# Design review of a minibinder against an archaeal halocyanin domain

The minibinder covered a surface made mostly of loops on a halocyanin domain-containing protein from Archaea. A largely nonpolar patch of proline, histidine, valine, alanine and leucine formed part of this site, and acidic side chains and threonines supplied much of the rest.

Target sequence: MSGELLDRRAFVKTVAASATVVALAGCAGNEDNGNGVDPGNGGGEDEDGNGNGDQPPEPDYGDWFDDVENYDGTADLRGEDTVDVAVGAGSDGLLFDPAAIRVDPGTTVVFEWTGEGGGHNVAEVDDVFESETVDEAGHTFEYTFEDEGVFQYECTPHVALGMKGAVVVGDD

Starting binder, 68 residues: VSERKRRRRAFRRFYRRQLYRYVRGEISFDEFERAYYRKVREIGDPEIARGEKPDFEFIREVVRRRRR

Folding the sequences together gives this model.
Amino acid sequence: MSGELLDRRAFVKTVAASATVVALAGCAGNEDNGNGVDPGNGGGEDEDGNGNGDQPPEPDYGDWFDDVENYDGTADLRGEDTVDVAVGAGSDGLLFDPAAIRVDPGTTVVFEWTGEGGGHNVAEVDDVFESETVDEAGHTFEYTFEDEGVFQYECTPHVALGMKGAVVVGDD
Amino acid sequence: VSERKRRRRAFRRFYRRQLYRYVRGEISFDEFERAYYRKVREIGDPEIARGEKPDFEFIREVVRRRRR
Repeated sequence: MSGELLDRRAFVKTVAASATVVALAGCAGNEDNGNGVDPGNGGGEDEDGNGNGDQPPEPDYGDWFDDVENYDGTADLRGEDTVDVAVGAGSDGLLFDPAAIRVDPGTTVVFEWTGEGGGHNVAEVDDVFESETVDEAGHTFEYTFEDEGVFQYECTPHVALGMKGAVVVGDD
Repeated sequence: VSERKRRRRAFRRFYRRQLYRYVRGEISFDEFERAYYRKVREIGDPEIARGEKPDFEFIREVVRRRRR
């Protein structure tokens, strides 16, 4: 019983995350933008606040994602208290999905194992966090990101097979 | 605590390097597997070597499939 509710939640959040990136690009600059500072240009006046700042620039990950087949930009998931990342996605079970996400400070990311691809962990490259290595579907590891920054992480057993991800915390 | 964390990071770096060397064809599967078990034995502390116990046959199969 309860597992089904969890699955539906995770699915809905994942879908919303993908759509949010697209929809956010469409809209929402709400402050007239800014005039506070320099309305201008920031937006091309655009018009009222069409949001030149609606979409932060894609972070420079260097070559981190060169071998990550599902990387297609950073999904903007700001505004969520909790977001989900699948551990073991893809046909071989060797992906984090989404591969890269942007969140606000204070967001909890829930890494959830699919049970595919064998044993996985989630380990940030500078040891900010590291989960146990598990192969059980439905296992979760949670981390709440308080500090702004770019946090690249890997599955250590499978890193050279392209099992890598990133969380960007903040608006930069 | 700090030394254990440092040793753990060094083990992860060692493992990552060997895995990349295998995937790139610089060492064989047997060399990769032997390097792993030798390092684990040298360390002798499962807390430091945890999280890197790979399914070697699965990794080999993925690499073989991708080289085709």

All complexes described here were modelled, and every outcome is a prediction rather than a measurement.

At the start, the binder's first helix laid Tyr15, Leu19, Tyr20 and Val23 against the target loop spanning Thr156 to Ala160, while its arginines paired with target Asp127, Glu130 and Glu154. A binder loop passed target Thr133 and Thr156, and the third helix met target Asp92, Leu94 and Leu161. Each trial made one mutation in the parent, meaning the best design up to that point, and was compared with it.

## Trial 1: Arg50 to Tyr

Changing Arg50 to Tyr in the binder's loop was predicted to be tolerated, with no clear gain. The arginine had no stable partner, whereas the tyrosine rested against target Thr156. Binder Glu52 moved away from the like charge of target Glu130, but binder Gly51 lost its backbone hydrogen bond to target Thr133. These changes may have offset one another, and the starting design remained the parent.

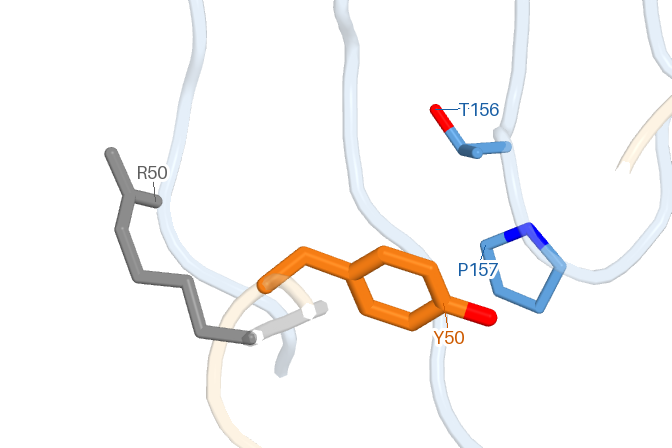
Arg50 to Tyr, with the old side chain in gray, the new one in orange, and target Thr156 and Pro157 in blue. These views use one predicted model apiece and draw its polar contacts as dashes; the text counts only contacts that most of the models share.

## Trial 2: Val62 to Lys

Computed binding went down when Val62, in the binder's third helix, became Lys. Valine had nestled against target Leu94 and Leu161. Lysine kept the Leu161 contact and formed a salt bridge with target Asp92, but left Leu94. The charge pair apparently did not compensate for removing a compact nonpolar group from between two leucines, and the mutation was dropped.

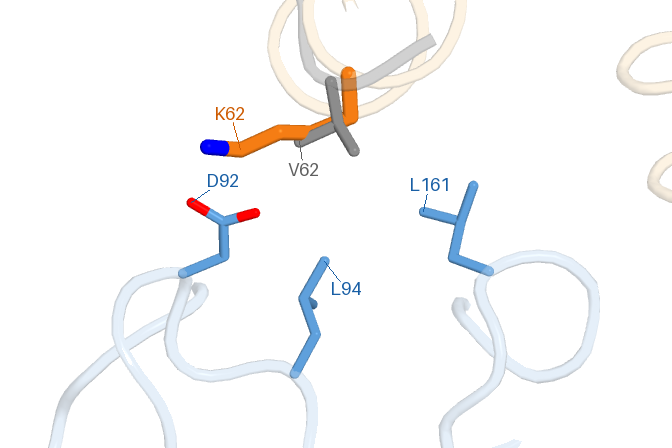
Val62 to Lys beside target Asp92, Leu94 and Leu161.

## Trial 3: Lys5 to Asn

Lys5 to Asn, early in the binder's first helix, left predicted affinity about the same. Lysine had leaned on target Asp127, while the shorter asparagine found no lasting contact. The salt bridge from binder Arg12 to target Glu154 also disappeared. Neither interaction seemed essential, and the parent was unchanged.

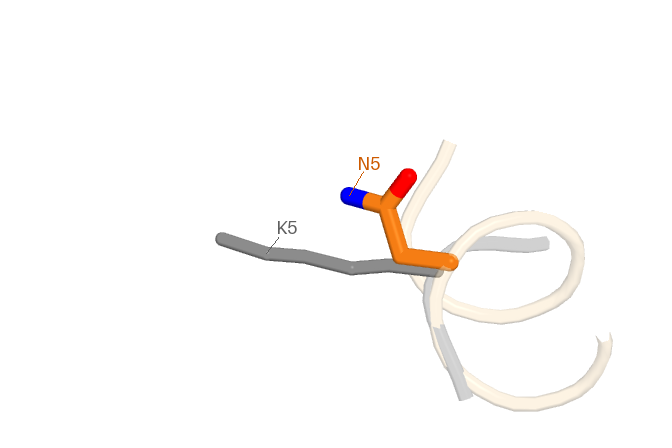
Lys5 to Asn, with no target residue near enough to be shown.

## Trial 4: Tyr20 to Val

Tyr20 to Val was predicted to weaken binding. From the binder's first helix, the aromatic ring had covered target Val159 and Ala160, whereas valine only grazed Ala160. Among other shifts, binder Tyr15 lost its contact with target Thr156. Valine is hydrophobic but was probably too short to cover this loop, and tyrosine stayed.

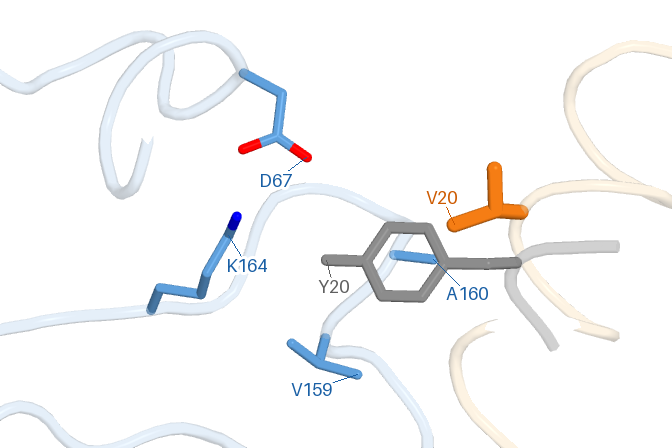
Tyr20 to Val with target Asp67, Val159, Ala160 and Lys164.

## Trial 5: Arg16 to Ala

Predicted affinity increased when Arg16, in the binder's first helix, was changed to Ala. Arginine had formed a salt bridge with target Glu154 and lain against Val159, which alanine merely brushed. Binder Arg12 gained contact with target Thr156 and lost its own bridge to Glu154. At target Thr133, packing by binder Glu52 replaced the hydrogen bond from binder Gly51.

The contacts did not readily explain the gain, although the bulky arginine may have been awkward to accommodate. The Ala16 variant became the parent.

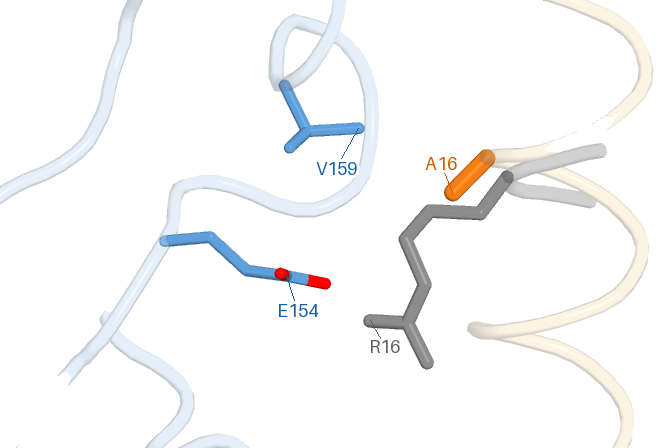
Arg16 to Ala opposite target Glu154 and Val159.

## Trial 6: Phe58 to Leu

With Phe58 to Leu in the binder's third helix, computed binding went down sharply. In this parent the ring touched both target Leu94 and Gly117, but leucine reached only Gly117. Farther away, binder Arg12 lost contacts with target Ala123 and Glu124, and binder Tyr20 lost a hydrogen bond to target Lys164. A broad, flat ring was probably needed to span Leu94 and Gly117. Phenylalanine was retained.

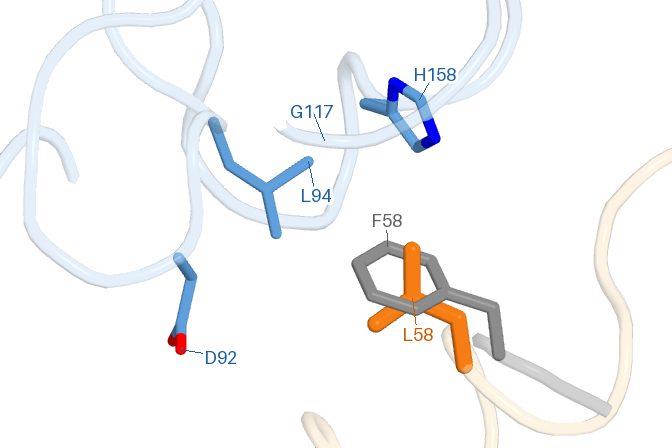
Phe58 to Leu among target Asp92, Leu94, Gly117 and His158.

## Trial 7: Glu52 to Asp

Shortening binder Glu52 to Asp made little difference to predicted affinity. In the parent, this loop glutamate touched target Thr133 and hydrogen-bonded to it. Aspartate instead lay against target Thr156, close to the negative charge of Glu130. The mutation traded one threonine for another while keeping an acid near an acidic surface, and it was not carried forward.

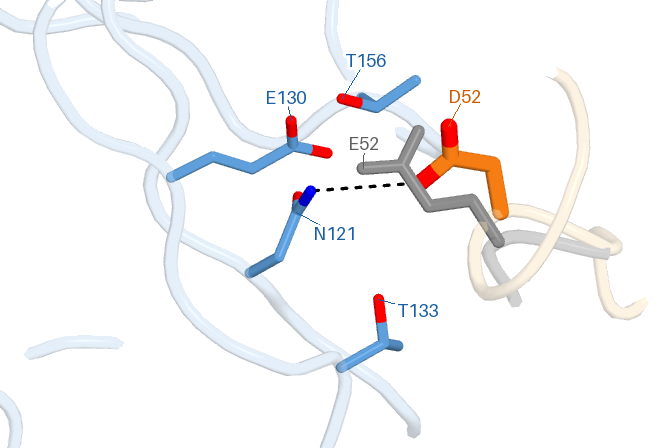
Glu52 to Asp with target Asn121, Glu130, Thr133 and Thr156.

## Trial 8: Tyr20 to Ile

Mutating binder Tyr20 to Ile was predicted to be severely damaging. Tyrosine had covered target Val159 and Ala160 and hydrogen-bonded to Lys164. The variant could not be placed reliably on the target, so its contacts were unknown. Losing both the ring and the hydroxyl was a plausible cause, and the parent stood.

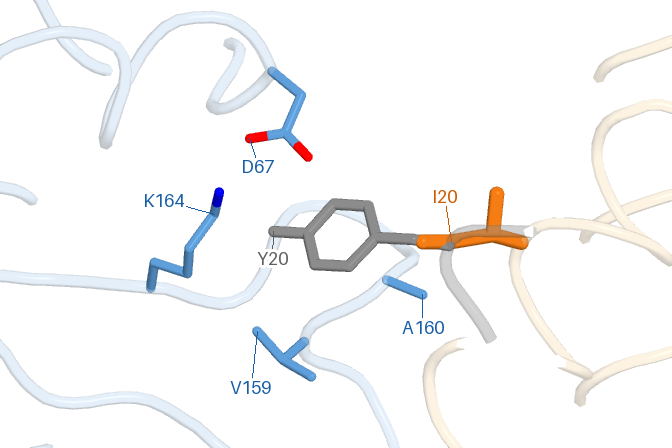
Tyr20 to Ile near target Asp67, Val159, Ala160 and Lys164.

## Trial 9: Arg66 to Tyr

Arg66 to Tyr, near the end of the binder's third helix, was predicted to weaken binding greatly. Arginine had paired with target Asp92 and donated a hydrogen bond to the backbone of Leu161. An uncharged tyrosine cannot fill both roles, which may account for the result, but the modelled complex was too uncertain to show what it did instead. Arginine was kept.

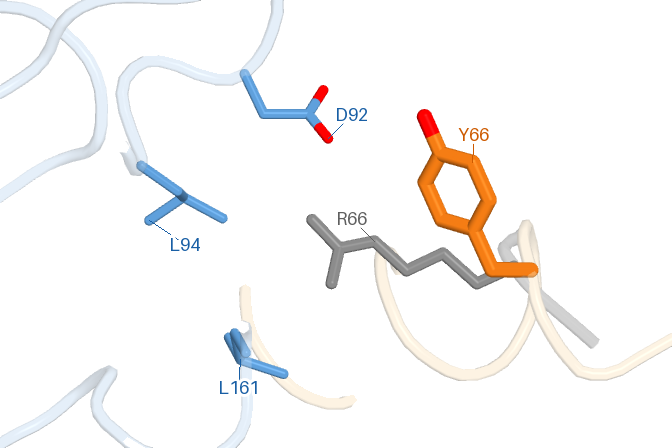
Arg66 to Tyr overlaid on the parent's pose, with target Asp92, Leu94 and Leu161.

## Trial 10: Val23 to Leu

Predicted affinity decreased with Val23 to Leu in the binder's first helix. Valine had sat against target Ala160, while the longer leucine met Leu161. Binder Leu19 and Arg66 also gained packing against Leu161, but binder Val62 lost it. In addition, binder Leu19 left target His158, and binder Glu52 lost its packing against target Thr133. The extra bulk seemed to disturb the surrounding fit, and the mutation was set aside.

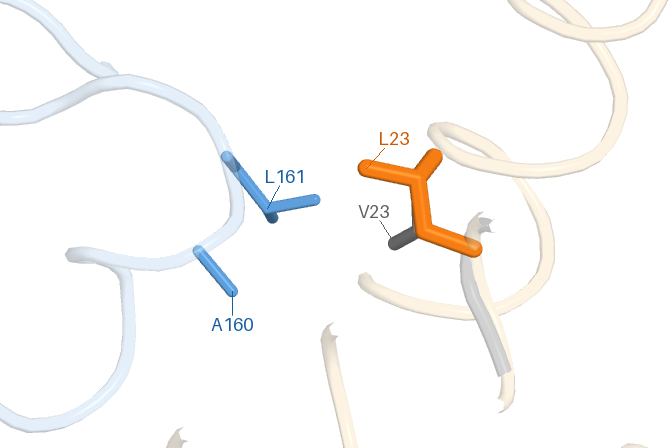
Val23 to Leu next to target Ala160 and Leu161.

## Trial 11: Ala16 to Lys

Changing binder Ala16 to Lys was predicted to be advantageous. Where alanine had scarcely reached target Val159, lysine lay along both Val159 and Glu154 and formed a salt bridge with the latter. The gain came even though binder Arg12 lost its contacts with target Ala123, Glu124 and Asp127.

Charge alone could not be the reason, since arginine had made the same bridge and ranked below alanine. The slimmer lysine may have reached the acid without the cost of fitting in a broad guanidinium group. Lys16 was carried into the new parent.

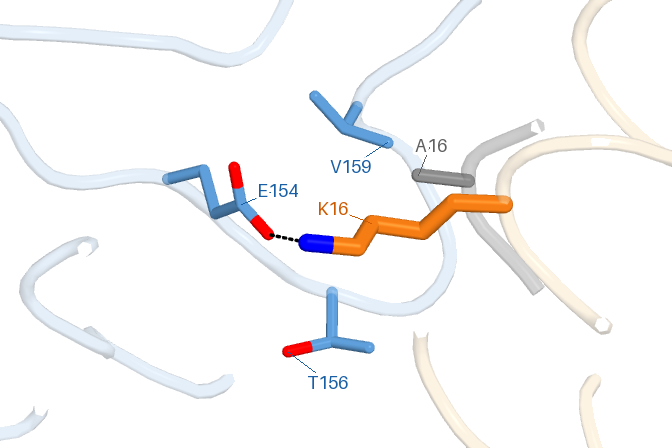
Ala16 to Lys with target Glu154, Thr156 and Val159.

## Trial 12: Val62 to Lys

In the Lys16 parent, computed binding went down steeply with Val62 to Lys. The new lysine again paired with target Asp92, this time keeping valine's contact with Leu94 and giving up Leu161. Binder Arg12 regained its bridge to target Asp127, and binder Arg66 settled against Leu161. Both trials of this mutation suggested that a charge was poorly suited beside the two leucines, though the contacts did not explain the larger penalty here. Valine stayed.

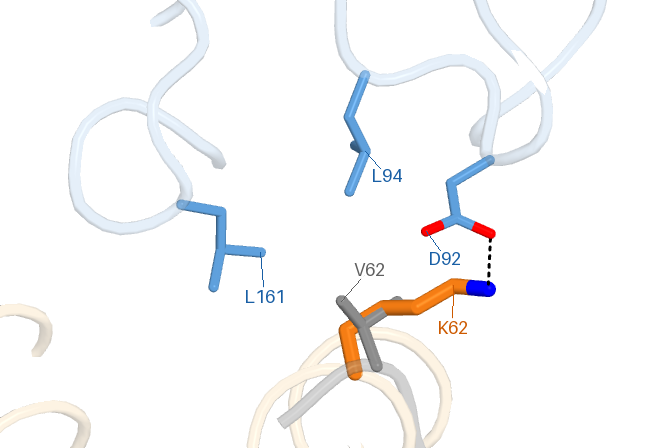
Val62 to Lys with target Asp92, Leu94 and Leu161.

## Trial 13: Phe58 to Thr

Replacing binder Phe58 with Thr caused a large decrease in predicted affinity. The small, polar threonine lost the ring's contact with target Leu94 and only skimmed Gly117. As with leucine, the likely problem was that the side chain could not span both residues. The parent was retained.

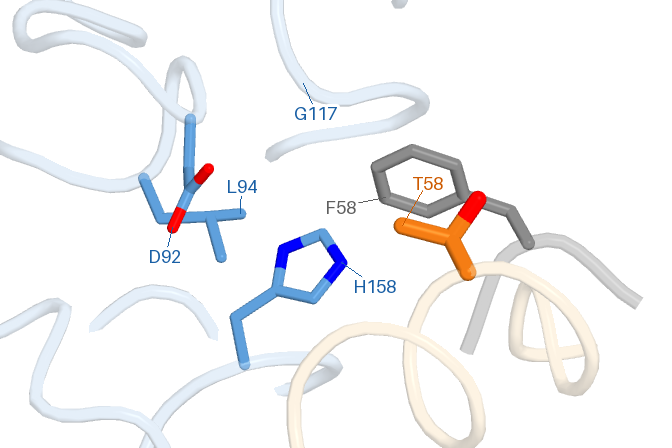
Phe58 to Thr among target Asp92, Leu94, Gly117 and His158.

## Trial 14: Arg9 to His

Arg9 to His in the binder's first helix was predicted to be tolerated, without improving on the parent. Arginine's salt bridge with target Asp127 gave way to a hydrogen bond and close packing with the same residue. Binder Lys5 took up a salt bridge to Asp127, which may have compensated. The mutation was not adopted.

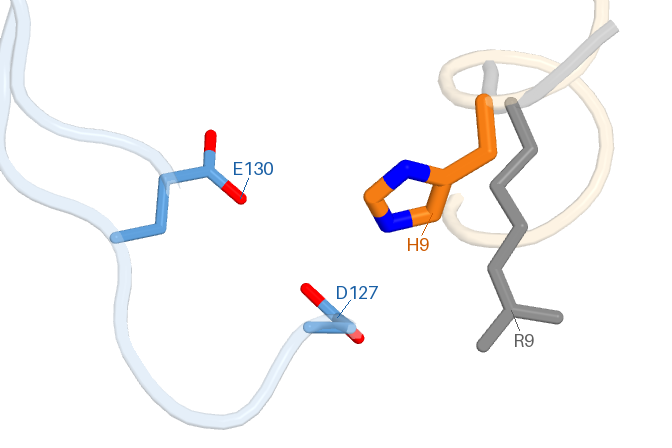
Arg9 to His beside target Asp127 and Glu130.

## Trial 15: Glu52 to Val

Glu52 to Val in the binder's loop was predicted to strengthen binding. In this parent, glutamate sat near the like charge of target Glu130, whereas valine tucked against Thr156. Binder Tyr20 regained its hydrogen bond to target Lys164, and binder Val62 lost contact with target Leu161.

Aspartate at position 52 had also touched Thr156, without benefit, which suggested that replacing the negative charge with a nonpolar group mattered more than the contact alone. Val52 joined Lys16 in the parent.

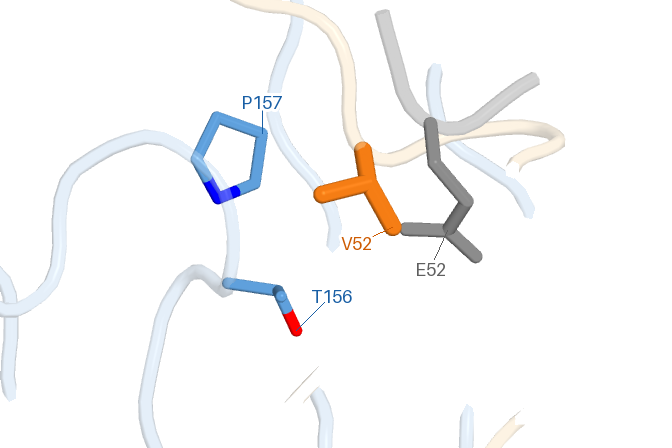
Glu52 to Val near target Thr156 and Pro157.

## Trial 16: Phe58 to Tyr

Computed binding held about steady when binder Phe58 became Tyr. The ring still spanned target Leu94 and Gly117, and the hydroxyl added a hydrogen bond to the backbone of Asp92, while binder Tyr20 lost its bond to target Lys164. This supported the view that the aromatic ring was the important feature at position 58. The parent kept phenylalanine.

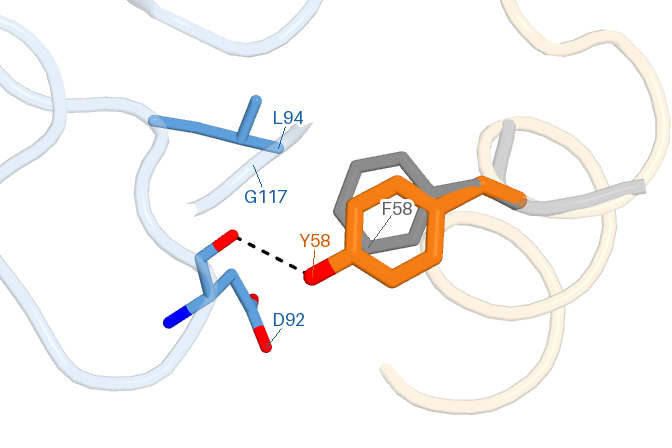
Phe58 to Tyr with target Asp92, Leu94 and Gly117.

## Trial 17: Tyr20 to Ile

Tyr20 to Ile, now in the parent carrying Lys16 and Val52, was again predicted to be highly damaging. Isoleucine made only glancing contact with target Ala160 and lost tyrosine's interactions with Val159 and Lys164. The binder shifted: its Leu19 left target His158, its Val23 left Ala160, and its Lys5 came against target Asp127. Tyrosine therefore appeared to help seat the whole first helix, and it was retained.

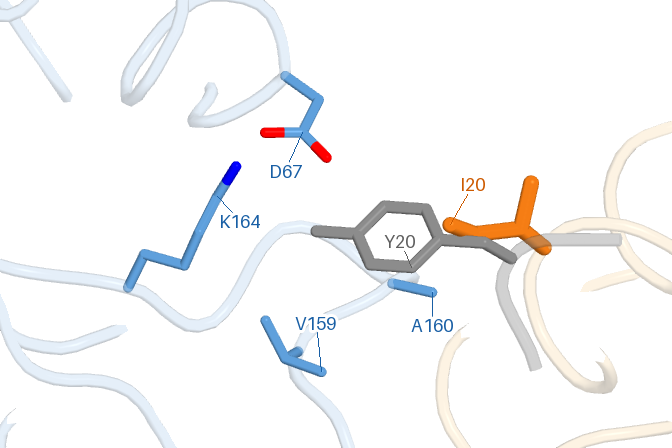
Tyr20 to Ile with target Asp67, Val159, Ala160 and Lys164.

## The final design: Arg16 to Lys and Glu52 to Val

The best design in the series was the variant from trial 15. It differed from the start only by Arg16 to Lys and Glu52 to Val, yet its computed binding was far better, and its interface was modelled with confidence.

Final binder sequence: VSERKRRRRAFRRFYKRQLYRYVRGEISFDEFERAYYRKVREIGDPEIARGVKPDFEFIREVVRRRRR

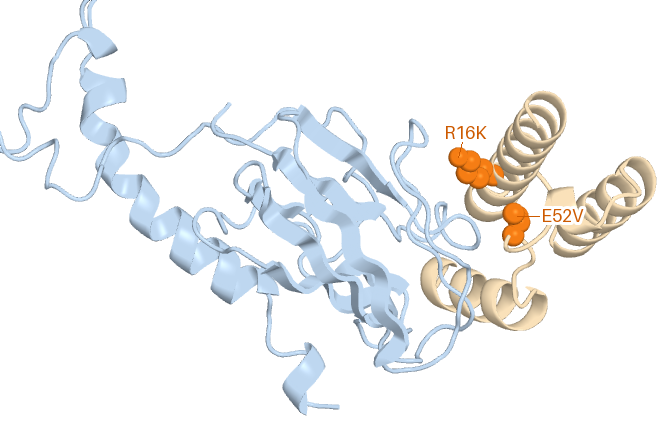
The final complex, with the target in pale blue, the binder in pale orange, and the side chains changed by Arg16 to Lys and Glu52 to Val as orange spheres.

## What this target wants from a binder

The predictions favored two aromatic anchors on the binder: tyrosine at position 20, covering target Val159 and Ala160, and phenylalanine or tyrosine at position 58, spanning target Leu94 and Gly117. Compact nonpolar side chains suited the positions beside them, with valine preferred to leucine at 23 and to lysine at 62. Binder Tyr15, Leu19 and Ile59 completed the packing but were never varied.

Around this patch, the models favored lysine at binder position 16, facing target Glu154, and arginine at 66, joining target Asp92 to the backbone of Leu161. At binder position 52, near target Thr156 and Glu130, they preferred uncharged valine. Binder Arg8, Arg12 and Arg65 formed further salt bridges but were not mutated, while positions 5 and 9 each tolerated a polar replacement.

The predictions argued against smaller, nonaromatic residues at either anchor, added bulk at 23, an acid at 52, tyrosine in place of Arg66, and giving up nonpolar packing at 62 for an extra salt bridge.